The target is a PRD domain-containing protein from Clostridiaceae, possibly just one domain of it. The site is a largely hydrophobic patch of helices and loops with an acidic edge, and the binder is a nanobody.

Target sequence: MEYLNLIKNNLKIDGNKLKDIEKDIEHVNSVLVKYNINFEDHFAISFWNHIISFIDRAKNNEFVDVLGEDMVSELSEDAIKIAIELFSDIFTRYGREQNLSEIYLVSIHIQVAKQNL

Starting nanobody: QVQLQESGGGLVQAGGSLRLSCAASGHTSSIFGVGWFRQAPGKEREFVGAIYVRVGITSYADSVKDRFTISRDNAKNTVYLEMNNLKPEDTAVYYCAAGRRLRALGPNPDDYDYWGQGTQVTVSS

Predicted structure:
Amino acid sequence: MEYLNLIKNNLKIDGNKLKDIEKDIEHVNSVLVKYNINFEDHFAISFWNHIISFIDRAKNNEFVDVLGEDMVSELSEDAIKIAIELFSDIFTRYGREQNLSEIYLVSIHIQVAKQNL
Amino acid sequence: QVQLQESGGGLVQAGGSLRLSCAASGHTSSIFGVGWFRQAPGKEREFVGAIYVRVGITSYADSVKDRFTISRDNAKNTVYLEMNNLKPEDTAVYYCAAGRRLRALGPNPDDYDYWGQGTQVTVSS
């Protein structure tokens, strides 16, 4: 599982914390595979760091602030739909309402991965 | 309205390091990307690298990607360009630029809405 090795080798996360969120990480990867989303090296590191930080925010109920309209208007509908699928079960697992700003932020990663698209 | 101010330029020996700062003021919540550009005497302006400030995604020109690092301090609304293993060909005026759109991660200056005044970096051999 190359994504687990990338996380272990490049992110400062202890093994107990990684074990604790393993199902969330596996779900995110399954969605990436479903939509054939592939990251180049440093984009993959940025993406997984974002995912781990998001999971921490969901656990602590400390979601990001609202994004500006100009930024949101440039996000593709396809990237947003994938982002919803990435995060919806995680919101539910931690007992949170869906947060659009978190969805929009992760959709930036998806849009970049589809090559600026 | 956003204003950008670069600092940290100066004279350094080849092989040395410098860290440039780009401090943003005004309504910084509208900024999506911050880029670094440079212009040497008699040459065209050249893209160095950029960062999406809300998500930390970076992009670099090939000529610098193993030597330069872009980072952000959210509390200070400041973006940094850490330059290591400097070479005489890195001598230039360095500009930071900020854009409100997703295209503000790439090399096209027209995608950046706000520009700093520039800071001189001189690398001596």
């Amino acid at each position: 599982m190359e994504y687990l090795n990338l996380i272990k080798n490049n992110l400062k996360i202890d093994g107990n914390k990684l074990k604790d969120i393993e199902k969330d990480i596996e779900h995110v990867n399954s969605v990436l595979v479903k939509y054939n989303i592939n990251f180049e090296d440093h984009f993959a590191i940025s993406f997984w760091n974002h995912i781990i930080s998001f999971i921490d925010r969901a656990k602590n109920n400390e979601f990001v602030d609202v994004l500006g309209e100009d930024m949101v208007s440039e996000l593709s509908e396809d990237a947003i739909k994938i982002a919803i699928e990435l995060f919806s079960d995680i919101f539910t697992r931690y007992g949170r309402e869906q947060n659009l700003s978190e969805i929009y932020l992760v959709s930036i990663h998806i849009q970049v991965a589809k090559q600026n698209l | 309205q956003v204003q950008l101010q670069e600092s940290g330029g100066g004279l350094v020996q080849a092989g040395g390091s410098l860290r440039l700062s780009c401090a943003a003021s005004g309504h910084t919540s509208s900024i999506f990307g911050v880029g670094w550009f440079r212009q040497a005497p008699g040459k065209e302006r050249e893209f160095v690298g950029a960062i999406y400030v809300r998500v930390g995604i970076t992009s670099y020109a090939d000529s610098v990607k193993d030597r330069f690092t872009i980072s952000r301090d959210n509390a200070k609304n400041t973006v940094y360009l850490e330059m290591n293993n400097l070479k005489p060909e890195d001598t230039a005026v360095y500009y930071c630029a900020a854009g409100r759109r997703l295209r503000a991660l790439g090399p096209n200056p027209d995608d950046y809405d706000y520009w700093g005044q520039g800071t001189q970096v001189t690398v001596s051999s």

Every structure and binding effect here is computed, not measured. Numbering runs sequentially along each chain, with no antibody scheme. Substitutions are always in the binder, and each trial modifies the incumbent, the best design so far.

What do R54W, V55W, T58L and R101H do? In CDR2, R54 grazes the target's D65–L67 stretch, V55 rests on target L105 and I108, and T58 brushes H42 and F43. In CDR3, R101 forms a salt bridge with target E74. The variant comes out far behind in the prediction, with no reliable pose. Crowding and a lost charge pair are both plausible causes.

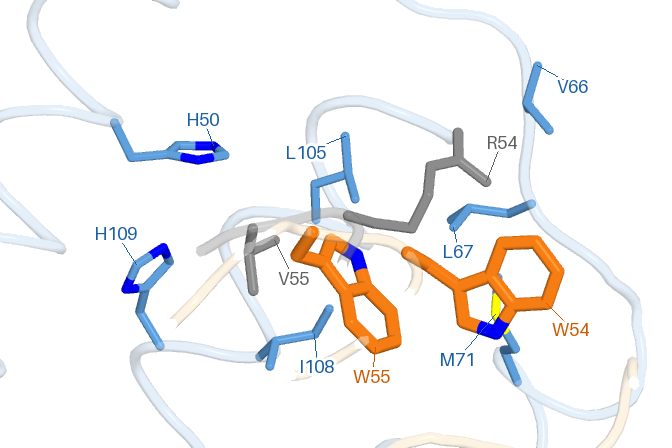
V55W and R54W near target L67, L105 and I108, with old side chains gray, new ones orange and target residues blue. The close-ups each come from a single predicted structure, whose polar contacts are dashed; the text counts only contacts that most of the models share.

How do R54G, V55Y, R100I and R101K fare? Besides revisiting those contacts, they replace R100, which pairs with target D70. The prediction puts them far behind, without a dependable pose. Lysine keeps the charge at 101, but the accompanying changes obscure whether that suffices.

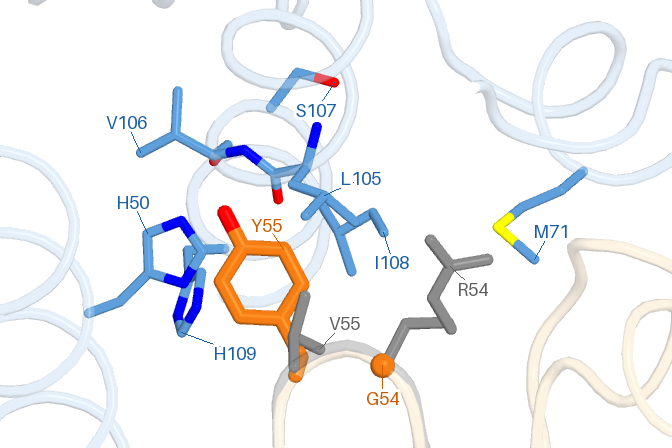
V55Y and R54G, overlaid on the incumbent's pose, near target M71, L105 and I108.

What happens with Y52H, where the CDR2 tyrosine leans on target I108? It comes out far behind, and no convincing complex is predicted. A smaller, more polar ring probably suits this hydrophobic surface poorly.

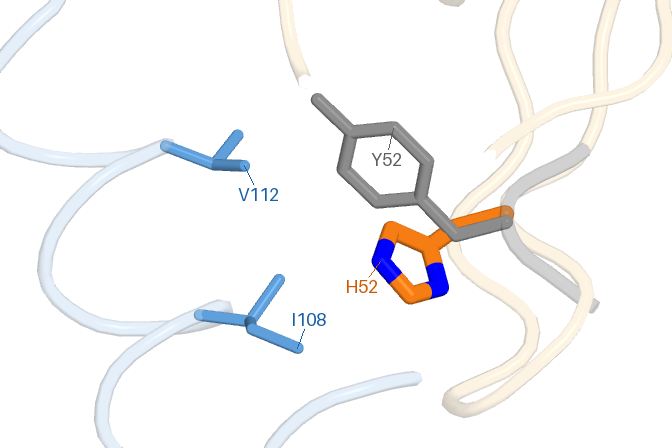
Y52H beside target I108 and V112.

What about R54Y with L105F? R54 touches the target only lightly, and the binder's L105, in CDR3, has no lasting contact. The pair comes out ahead in the prediction and becomes the incumbent. Y54 settles against target L67 and M71, while F105 brushes L117. Rings plausibly suit these nonpolar neighbours, though neither substitution is tested alone.

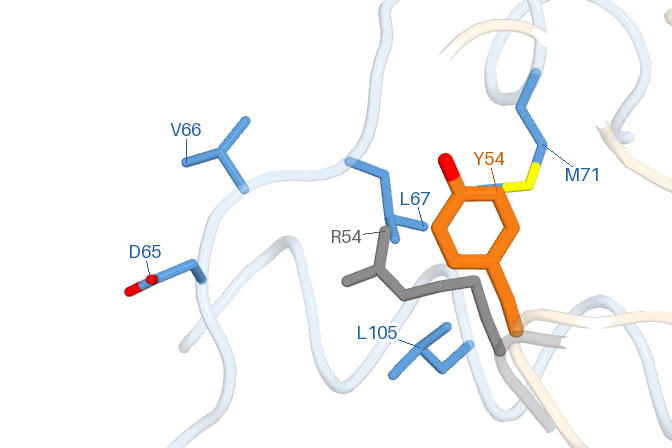
R54Y beside target V66, L67 and M71.

What follows from I57T, where the CDR2 isoleucine lies against target F43 and H109? The prediction places it ahead, and it is kept. T57 retains F43 and hydrogen-bonds to target S46. In CDR1, H27 and S30 now reach target D70 and F32 reaches E74, so the gain may partly reflect a shifted fit.

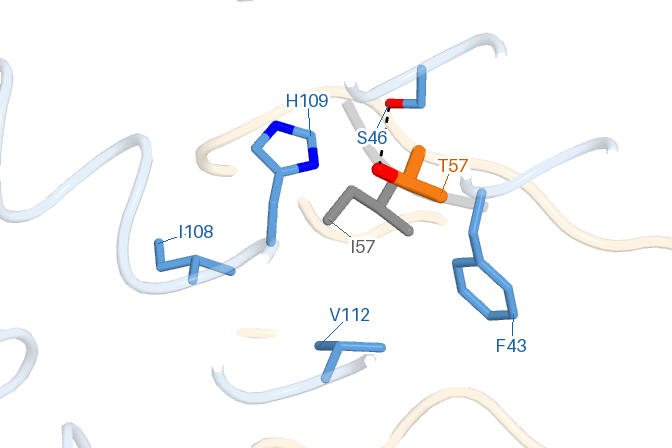
I57T among target F43, S46 and H109.

How do F32L and R100N compare? F32 covers target M71, E74 and I108, while R100 now only skims E74. Together they come out behind in the prediction. N100 hydrogen-bonds to D70, but L32 holds only M71, H27 and S30 leave D70, and Y54 loses a contact with I108. Those losses may outweigh the new bond.

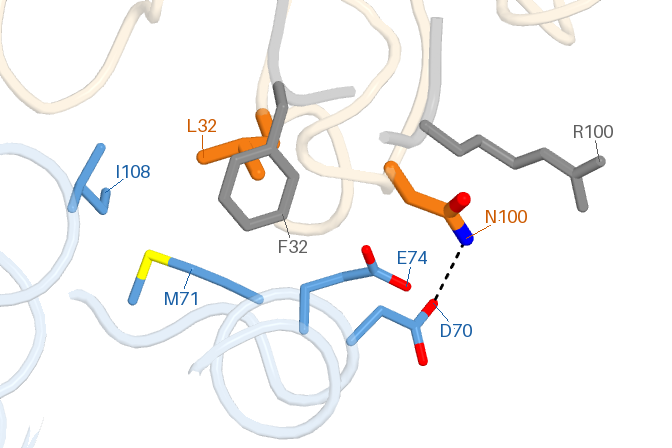
F32L and R100N with target D70, M71, E74 and I108.

What if T57I is paired with D113K? T57 bonds to target S46, and the binder's D113 has no persistent contact. This trial finishes behind in the prediction. I57 meets F43, I108 and H109, R100 regains D70, and K113 makes no steady contact. The S46 bond and the recent CDR1 gains vanish, suggesting that threonine supports this incumbent's fit.

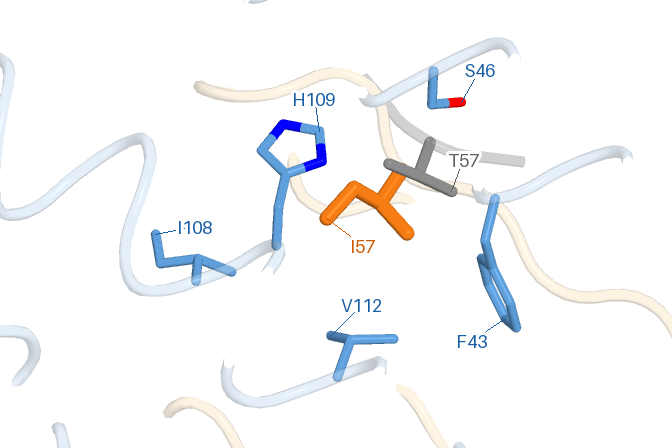
T57I with target F43, S46, I108 and H109.

Where do S29G and R101D lead? S29 grazes target D70, and R101 pairs with E74. They come out far behind, with no trustworthy pose predicted. Aspartate would face a like charge at E74, a likely cause, though glycine may also loosen CDR1.

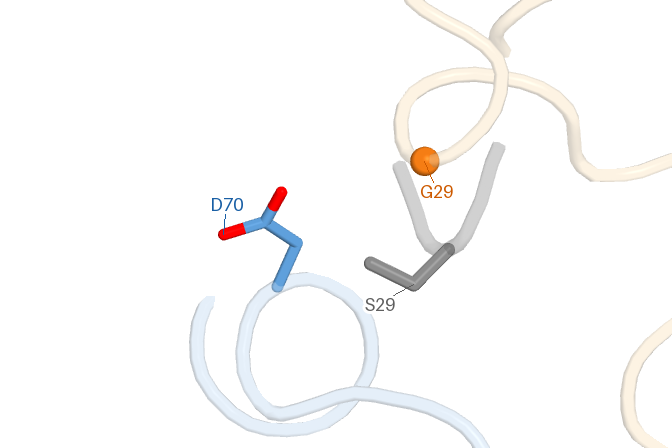
S29G near target D70.

What comes of S29F, Y52E, T57L and F105E? The old residues touch target D70, V112, F43 with S46, and F43, respectively. In the prediction, this set lands far behind. F29 merely skims D70, L57 meets F43, H109 and V112, E52 lies on I108, and E105 hardly reaches F43 and V112. Placing acids against hydrophobic residues is probably costly.

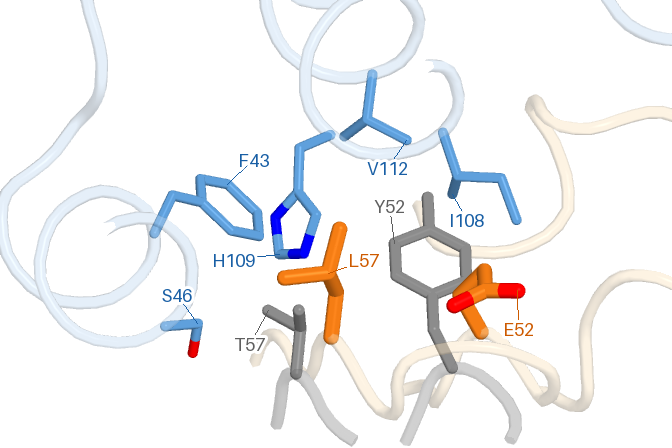
T57L and Y52E near target F43, S46, I108 and V112.

What does R100N do alone, given R100's faint contact with target E74? It comes out behind in the prediction. N100 touches E74 just as faintly, so the contacts offer no explanation.

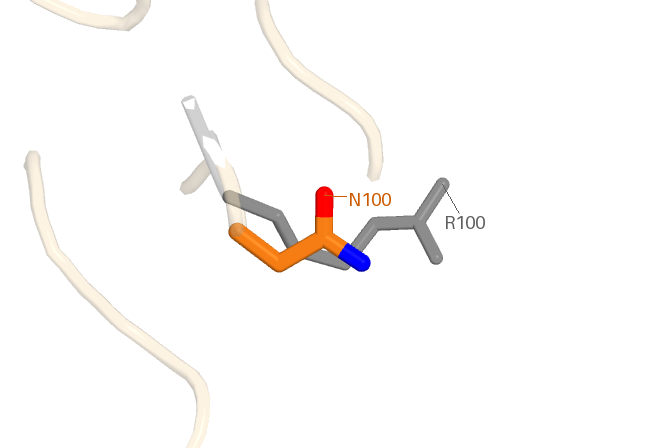
R100N, with no target residue close enough to draw.

And F32L, Y52L, T57I and R100N together? F32 covers target M71, E74 and I108, Y52 rests on V112, T57 meets F43 and S46, and R100 skims E74. The combination comes out ahead in the prediction and takes over as incumbent. L32 holds M71 and E74, L52 brushes I108 and V112, I57 lies on F43 and H109, and N100 still only skims E74. H27 and S30 leave D70, and Y54 leaves I108, so the contacts do not explain the gain. Only Y52L is absent from earlier losing trials, but the substitutions may depend on one another.

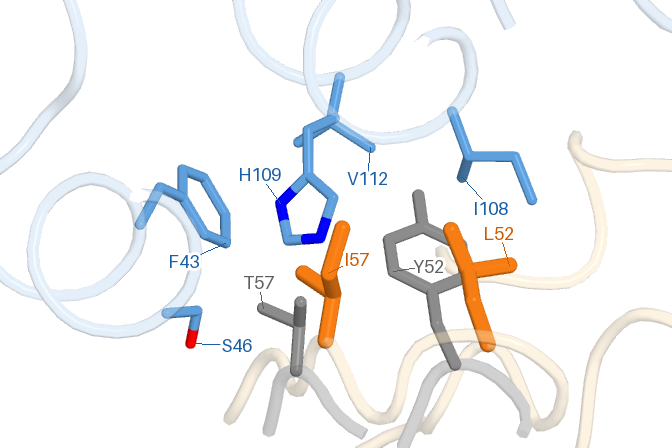
T57I and Y52L with target F43, I108, H109 and V112.

What is the effect of L32F, I57T, L102N and F105Y? L32 and I57 hold the contacts just described. L102 nestles against target E74 and L117, its backbone hydrogen-bonded to E74, and F105 rests on F43 and L117. The variant falls far behind in the prediction and lacks a reliable pose. Since F32 and T57 served an earlier incumbent, the added polarity in CDR3 is the likelier cause.

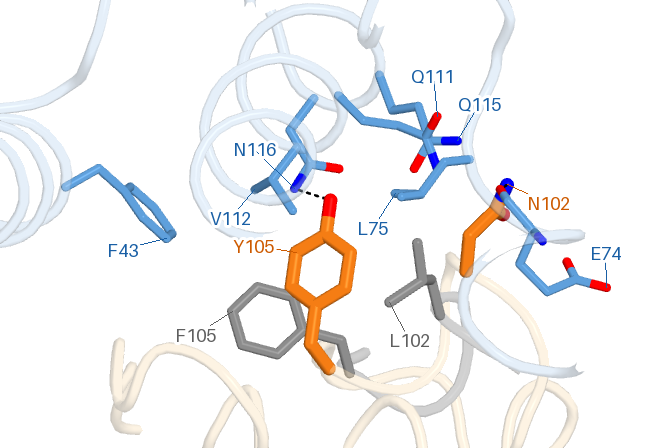
L102N and F105Y near target F43, E74, L75 and V112.

Does R103M matter, when this CDR3 arginine only brushes target L117? It comes out far behind in the prediction. M103 grazes Q115 and L117, and L102 gains Q111, but R101 loses its salt bridge to E74. R103 may help position the loop.

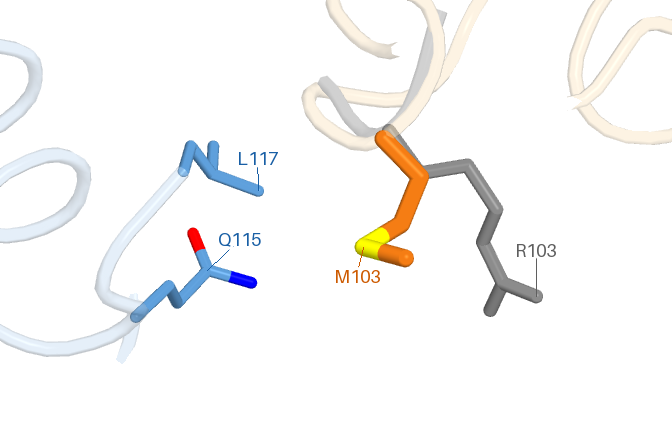
R103M beside target Q115 and L117.

How about L52I, Y54M, V55A and R101S? L52 skims target I108 and V112, Y54 now rests on V66, V55 spans target L105, I108 and H109, and R101 pairs with E74. The prediction leaves this set far behind. I52 meets I108 and M54 meets L67 and M71, but A55 keeps only I108, and S101 offers E74 just a hydrogen bond. Thinner packing and the missing salt bridge probably both count.

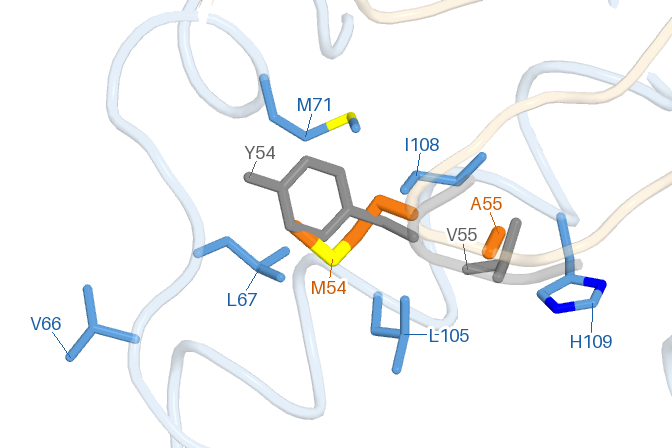
Y54M and V55A near target V66, L67, M71 and I108.

What results from S30D, Y54W, L102V and R103Y? S30 grazes target D70, Y54 lies on V66, L102 holds E74 and L117, and R103 brushes L117. They come out far behind, with no credible pose predicted. An acid near D70 or a reshaped CDR3 could be responsible.

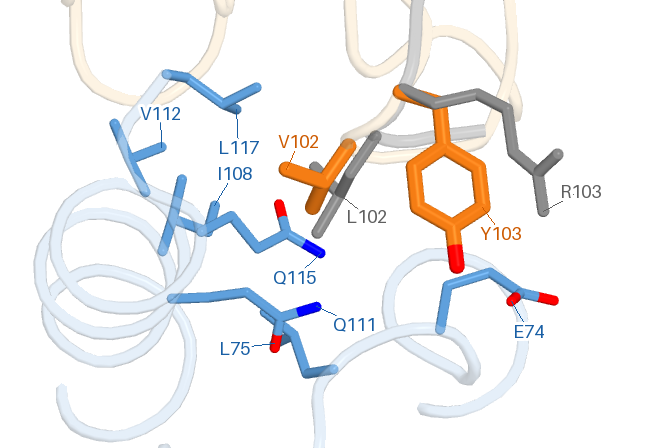
L102V and R103Y near target E74, L75, Q115 and L117.

What of L52N, Y54G, I57K and R103A? The CDR2 residues touch target I108 and V112, V66, and F43 and H109, respectively, while R103 skims L117. This variant also ends far behind in the prediction, its pose uncertain. Stripping hydrophobic surface from CDR2 is a plausible reason, as is losing R103.

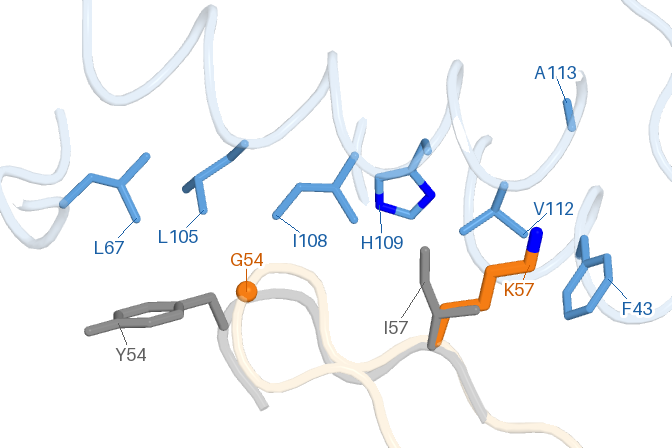
Y54G and I57K, overlaid on the incumbent's pose, near target F43, L67 and H109.

How does L102Q fare, replacing the leucine against target E74 and L117? It comes out far behind, and the prediction finds no dependable pose. Glutamine could make the same backbone bond, so the hydrophobic side chain itself appears to matter.

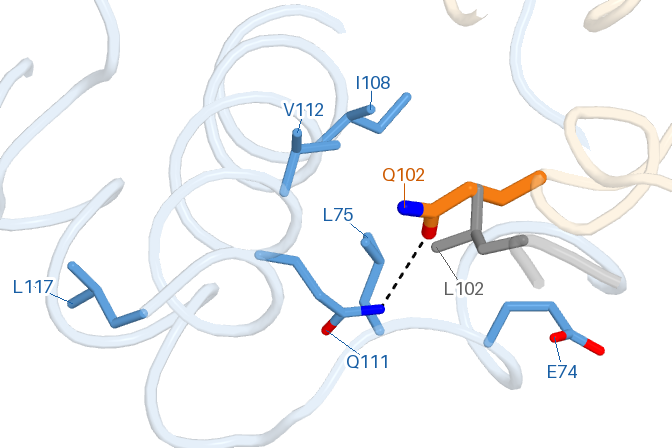
L102Q among target E74, L75, I108 and L117.

The best design overall carries F32L, Y52L, R54Y, R100N and L105F, with isoleucine restored at 57. It comes out far ahead of the start in the prediction, with a confidently modelled interface.

Final nanobody: QVQLQESGGGLVQAGGSLRLSCAASGHTSSILGVGWFRQAPGKEREFVGAILVYVGITSYADSVKDRFTISRDNAKNTVYLEMNNLKPEDTAVYYCAAGNRLRAFGPNPDDYDYWGQGTQVTVSS

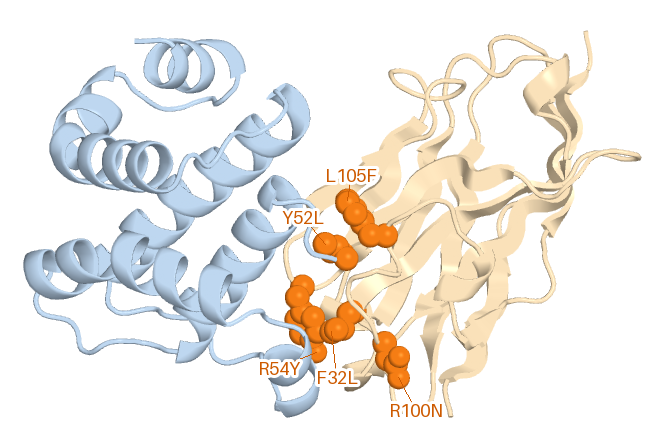
The final complex, with the target pale blue, the binder pale orange and side chains that differ from the start as orange spheres.

Against this target, the predictions favor broad hydrophobic coverage with a charge pair at its edge. In CDR3, they favor R101 opposite target E74, leucine at 102 against E74 and L117, phenylalanine at 105 against F43 and L117, and R103 left in place. In CDR2, they favor tyrosine at 54 by target V66, compact valine at 55 on target L105, I108 and H109, and isoleucine at 57 on F43 and H109, with T58's backbone bonded to H42. CDR1's L32 covers target M71 and E74. The best choices at 32, 57 and 100 seem to depend on the rest of the design.

The predictions most directly disfavor histidine at 52, glutamine at 102 and methionine at 103. Bulky rings at 55, replacements for R101, and acids facing the hydrophobic patch or the target's D70 and E74 also look worth avoiding, though these were tried only in combinations.